# Minibinder mutations against a putative Staphylococcus maltose O-acetyltransferase

The binder covered a surface of the putative maltose O-acetyltransferase from Staphylococcus that ran from the N-terminal strand and its adjoining loop, across an aromatic patch, to neighboring helices and loops. Every structure and binding outcome here was computed, and none was measured.

Target sequence: MKKEFDPQHGFYYNPQDDELIAARRQAHIFRTQINNADSIDKRHAIVKDVFAHTSESFYIEPTIYFDYGTNISVGDNFYVNANSTWLDAATITIGNNVKIGPNVQLITINHPLDPDERRTGIEYAAPIVVEDDVWIGAGVIILPGITIGQGATIAAGSIVTKNVPARTVVGGNPAKMIKQL

Starting binder, 75 residues: MREKELTAAEFIKYLRRAYEKAIRAMLRRSRKRGESERAIRRKEAVIEAFEKAHIRYAREYAEDDDDGDFVVRED

Predicted complex (target, then binder):
């Protein structure tokens, strides 16, 4: 089977490369500073230094976890509630006016299904895109390579395994269309 | 989206161009925001680390597969 090798769509890599280990150690330091910051301004100043891009108007509730942080971009009027997880080996791009509930996981990585291949440490990474005006409910999990279309709503607790069309409401595990807006 | 098949050499060239473009875009954004040199160097280093890891895997994959074919998607 042919492998996809495209940083815009997905790629295989070994996260045990020394440079990537060092990058994740730096991310740990920044996560500690963000999650223990004693003011909103201090927290958000550190986020601005870490993320690939932020706007001037965003709000991130601690606690936040990210693998690198440097592959995350967020737009204007972005809000995310507590206990978010951002496995950003591939890019995670959040548009404007997005609201994310607590305990949401944005996961850009997978492991091979074949155990022999998985033992090598190889991972697959594919980007996540959340377009403008999306609302993601509490406890949602978004899998690698997913685009959530403009204005969509993801019901709490959903497992999103396929792209979500603009202005739809999806829910469940796996998430399926509930309503067209 | 269209798929395009590349040889290993063509794909590695594609990867280098893609990561060079990513670094230029990061630099433009970070300089516009007035980020410190330390923050910029860290972001650049992570992008370069992924480039190296991506190229290494592509080479290892070509050695394991006689076809050596690589697939990219055009947007």

Each step mutated the incumbent, the best design up to that point. Mutations always refer to the binder.

## Flanks and center of the helical face

Step 1 made R33->L + Y61->D, and the variant was predicted to bind less favorably than the starting design. Binder R33 had hydrogen-bonded to target A52 and H53, while binder Y61 had bonded to the target M1 backbone and rested on target K3 and F5. No reliable pose emerged, so neither loss could be singled out.

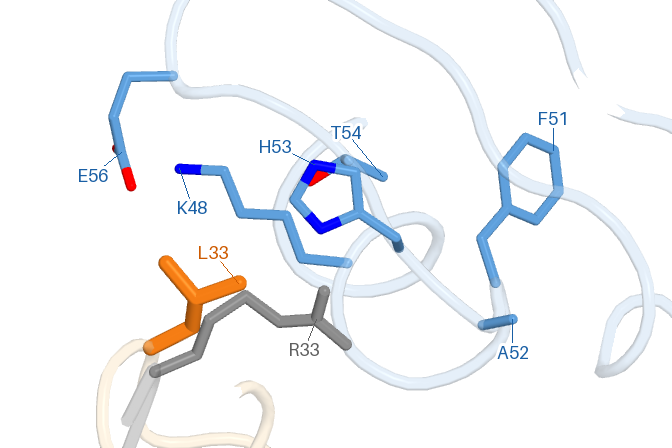
R33->L is overlaid on the earlier pose, with the old side chain gray, the new one orange and target residues, including A52 and H53, blue. Only one of the repeated predictions is pictured each time, with dashes for its possible hydrogen bonds; the text follows the consensus of the predictions, so the two can differ.

Step 2, R29->M + A49->S + R56->N + D75->T, gave an interface predicted to bind worse. The replaced residues had touched target H53, packed against target E19 and L20, salt-bridged target D17 and hydrogen-bonded to target H9, respectively. Losing the charge pair may have mattered, but the variant's placement was uncertain.

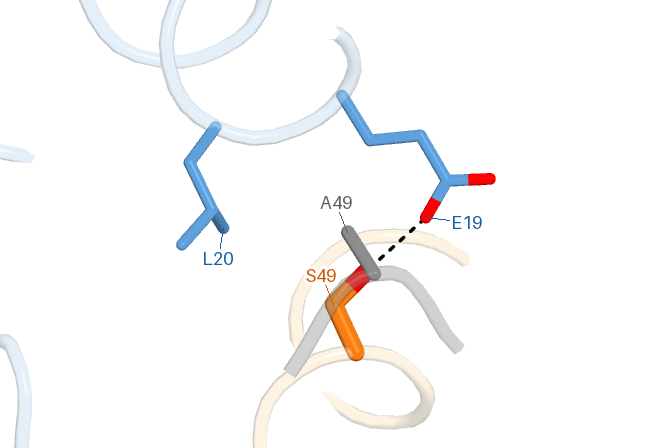
A49->S is shown beside target E19 and L20.

In step 3, F50->L + R56->K + Y57->M + A58->Q was expected to make a looser binder. On helix 2, binder F50 had lain among target F11, Y13, L20, Y68 and A89, and binder Y57 against target F5, Y12 and I122. Removing these rings plausibly reduced hydrophobic packing, although no dependable structure showed it.

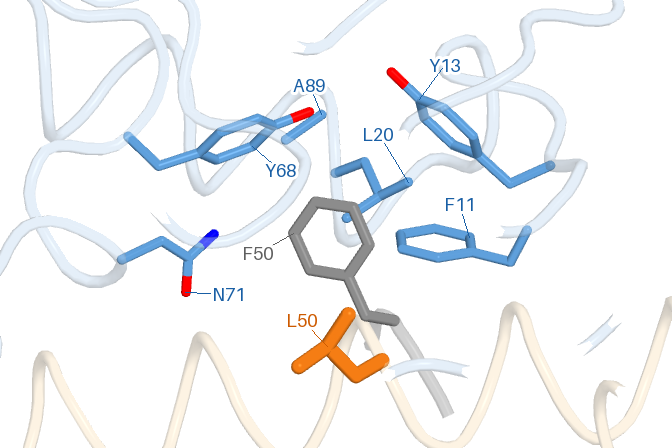
F50->L is overlaid on the earlier pose among target F11, Y13, L20, Y68 and A89.

Step 4 made A53->E + V71->I, which was predicted to bind less favorably than the incumbent. Binder A53 had faced target D17, and binder V71 had touched target K2. The new pose was unresolved, but glutamate beside aspartate could have caused repulsion.

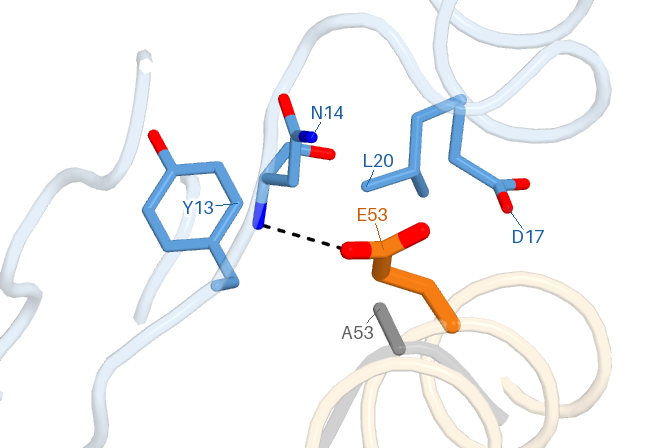
A53->E is shown with target N14, D17 and L20.

## The N-terminal loop and the surface under helix 2

For step 5, A18->W, the interface was predicted to bind better, and the variant became the incumbent. On helix 1, alanine had touched only target P7, whereas tryptophan also reached target F5, probably burying more nonpolar surface. Elsewhere, binder V71 gained a backbone hydrogen bond with target F5, while binder Y14 and Y19 lost contact with target D6 and P7, respectively.

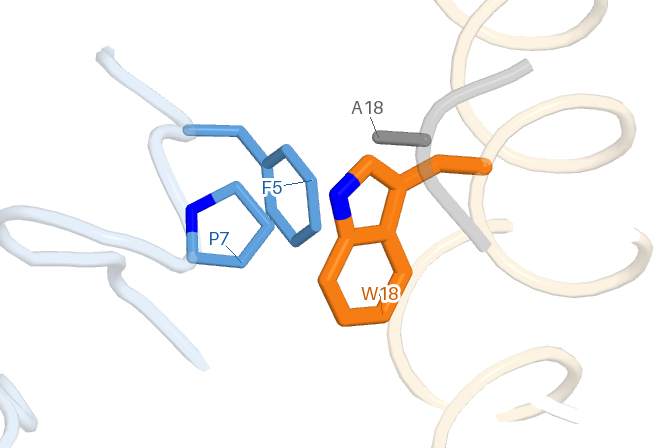
A18->W is shown with target F5 and P7.

In step 6, K43->F + F50->L + D67->N was expected to loosen binding greatly. Binder K43 had hydrogen-bonded to the target F51 backbone, which a phenylalanine side chain cannot do. Binder F50 had occupied the aromatic patch, and binder D67 had bonded to target M1. The complex could not be modelled reliably, leaving each mutation's share unknown.

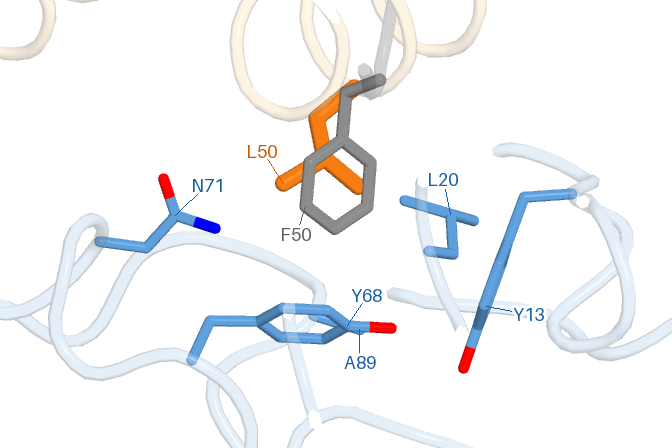
F50->L is shown among target Y13, L20, Y68 and A89.

Step 7 made R42->Y + V71->I, which was predicted to bind more favorably and was carried forward. On helix 2, arginine had touched only target F30. Tyrosine lay against target Q26, A27, F30 and T70 and hydrogen-bonded to the target Y68 backbone. Binder I71 kept valine's contacts, so the visible gain centered on the tyrosine, though neither mutation was tested alone.

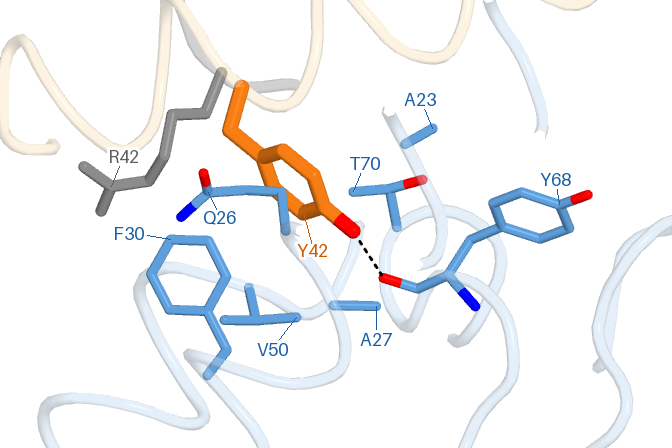
R42->Y is shown with target Q26, A27, F30, Y68 and T70.

Step 8, E5->Q + K43->A + H54->Y, gave an interface computed to bind far worse. Binder E5 had salt-bridged target K2, and binder K43 had bonded to the backbone of target D49 and F51. Binder H54 had fitted against target F5 and F11 while bonding to the target Y12 backbone. Lost polar contacts and crowding by tyrosine were both possible, with no trustworthy pose to distinguish them.

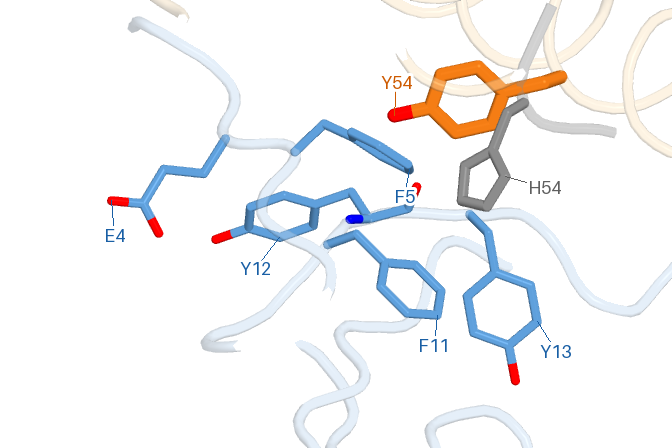
H54->Y is overlaid on the earlier pose near target F5, F11 and Y12.

In step 9, L15->E + V46->Q was expected to make a much looser binder. Binder E15 still touched target F5, placing a charge against a nonpolar ring. Binder Q46 kept valine's contact with target Y68 and added a hydrogen bond to the target A23 backbone, but binder A49 and F50 lost contact with target L20 and Y13, respectively. The new bond apparently did not offset poorer hydrophobic packing.

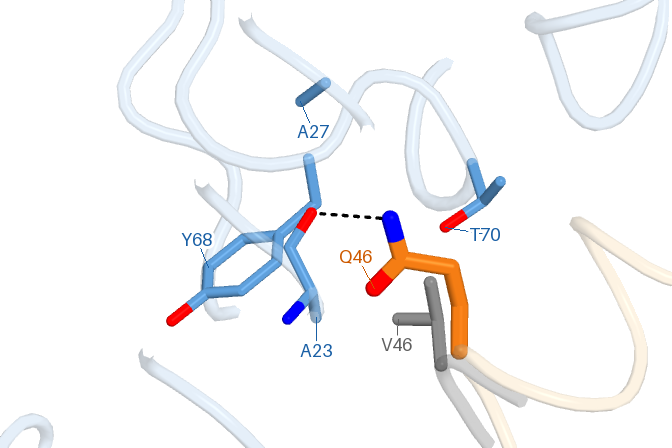
V46->Q is shown with target A23, Y68 and T70.

## The N-terminal strand and the aromatic patch

Step 10 made M1->I + E5->P, which was computed to bind about as favorably as the incumbent and was not retained. Binder position 1 lost contact with target H9, and proline removed the salt bridge to target K2. These contacts seemed dispensable, unless a new bond from the binder S36 backbone to target D49 compensated.

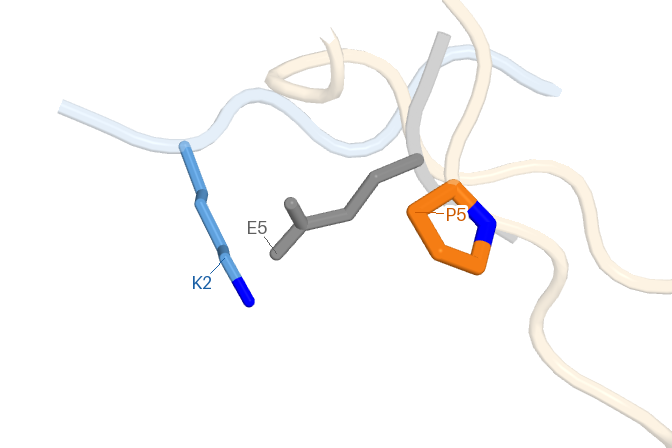
E5->P is shown beside target K2.

For step 11, Y14->F + A49->L, predicted binding was far worse. Binder Y14 had touched target F5, and binder A49 had sat against target E19 and L20. Leucine may have been too bulky there, but the pose was uncertain and the lost tyrosine hydroxyl could also have mattered.

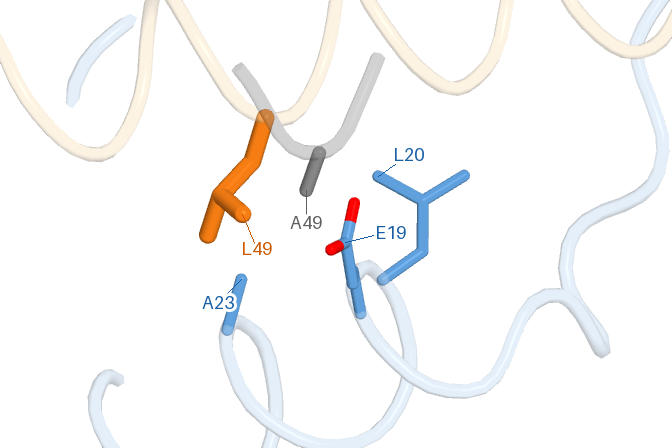
A49->L is shown with target E19, L20 and A23.

In step 12, L15->V + K43->Q + F50->Y + D69->N was expected to loosen binding. Binder V15 and N69 preserved the earlier contacts, and binder Y50 added a hydrogen bond to the target A89 backbone. Binder Q43, however, lost lysine's bonds to the backbone of target D49 and F51. That loss, or the cost of burying a hydroxyl, may have outweighed the gain.

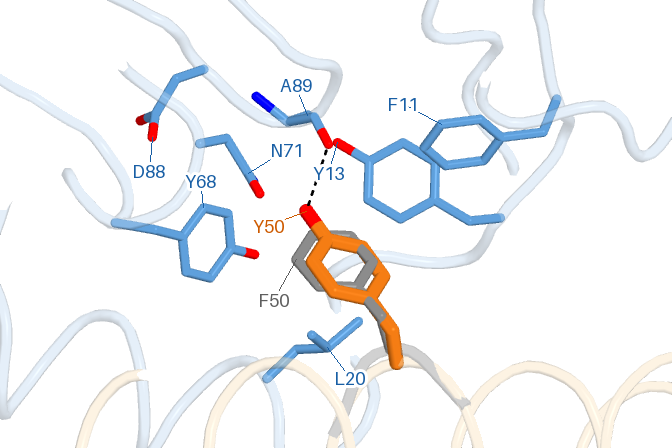
F50->Y is shown among target F11, Y13, L20, Y68 and A89.

## The backbone near target D49 and the ring of target F5

Step 13 made K43->A + Y61->Q + D69->L, and the variant was predicted to bind less favorably. Binder A43 only grazed target T70, without lysine's hydrogen bonds. Binder Q61 lost the bond to target M1, and binder L69 lost backbone pairing with target K3. The result suggested weaker anchoring at both ends of the site.

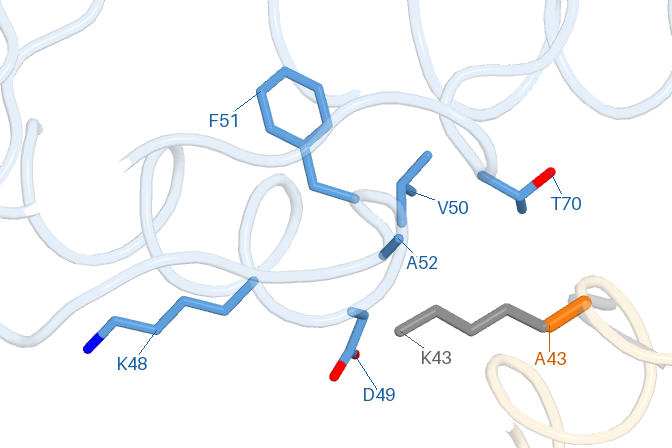
K43->A is shown with target D49, V50, F51 and T70.

Step 14, E35->K + A53->S + H54->Q + D69->L, was predicted to bind better and became the incumbent. In a binder loop, E35 had scarcely reached target K48. Lysine bonded to the backbone of target K48, F51 and A52 and lay against target D49, a setting suited to positive charge. Binder S53 turned alanine's packing into hydrogen bonds with target D17 and the target N14 backbone. Binder Q54 stayed against target F5 and F11 but lost the bond to target Y12. Binder L69 now paired with the backbone of target M1 and K3, so leucine itself did not prevent strand pairing. No contribution was isolated.

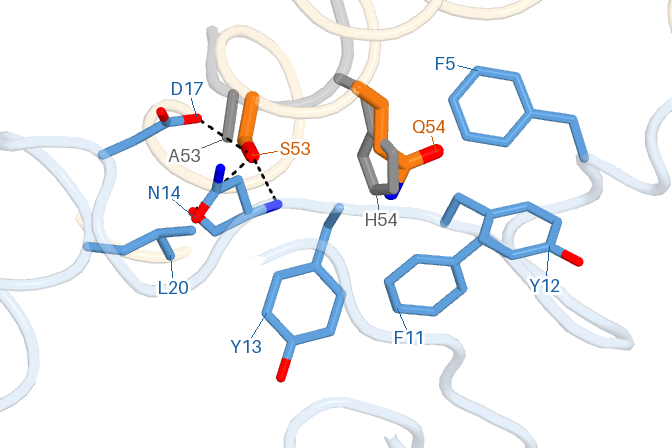
H54->Q + A53->S is shown with target F5, F11, Y12, N14 and D17.

In step 15, F11->M + A58->V + G68->I was expected to make a tighter binder, and all were kept. Binder V58 packed against target F5, which alanine had hardly reached. Binder M11 maintained contact with that ring, while binder I68, like glycine, only brushed target M1. Fuller packing may have helped, as may a new hydrogen bond from binder Y57 to target K3.

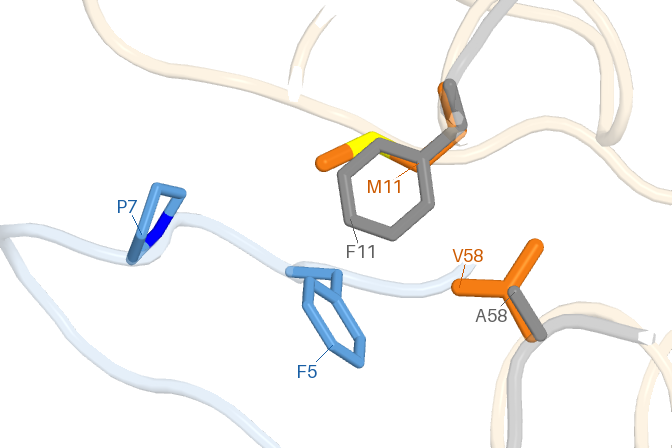
F11->M + A58->V is shown with target F5 and P7.

Step 16 made M11->F + K35->W + Q54->F + V58->F, which was computed to bind less favorably than the incumbent. Binder W35 kept the bond to target K48 but lost those to target F51 and A52. Binder F11 and F54 still touched target F5, whereas binder F58 and L15 no longer did so steadily, suggesting that the added rings crowded one another.

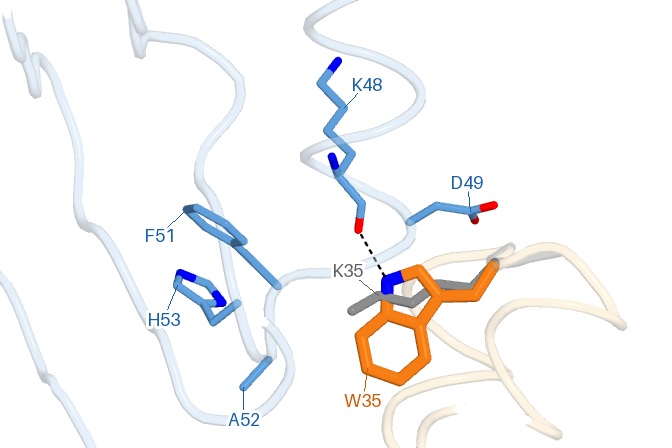
K35->W is shown with target K48, D49, F51 and A52.

## The whole interface

The best design came from step 15 and was predicted to bind far better than the start. It carried F11->M + A18->W + E35->K + R42->Y + A53->S + H54->Q + A58->V + G68->I + D69->L + V71->I.

Final sequence: MREKELTAAEMIKYLRRWYEKAIRAMLRRSRKRGKSERAIRYKEAVIEAFEKSQIRYVREYAEDDDDILFIVRED

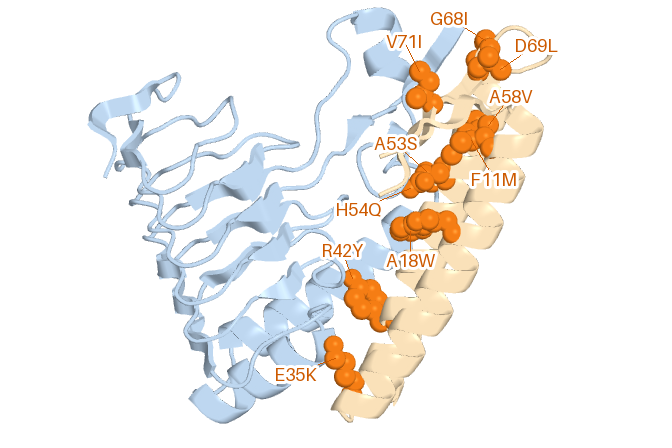
The final complex is shown with the target pale blue, the binder pale orange and side chains that differ from the start as orange spheres.

Only A18->W was tested alone, so other preferences were inferred from combinations. The predictions favored nonpolar cover for target F5 and P7, supplied by binder W18 and the smaller M11, L15 and V58. Along binder helix 2, they favored aromatic Y42, F50 and Y57, compact V46 and A49, and polar S53 and cationic R56 facing target D17. They also favored lysines at binder positions 35 and 43 to bond with the backbone around target D49, and backbone pairing of binder positions 69 and 71 with the target's N-terminal strand.

The predictions disfavored designs that replaced binder K43 or F50, put acidic residues at binder positions 15 or 53, or placed leucine at 49 or six-membered rings at 54 or 58.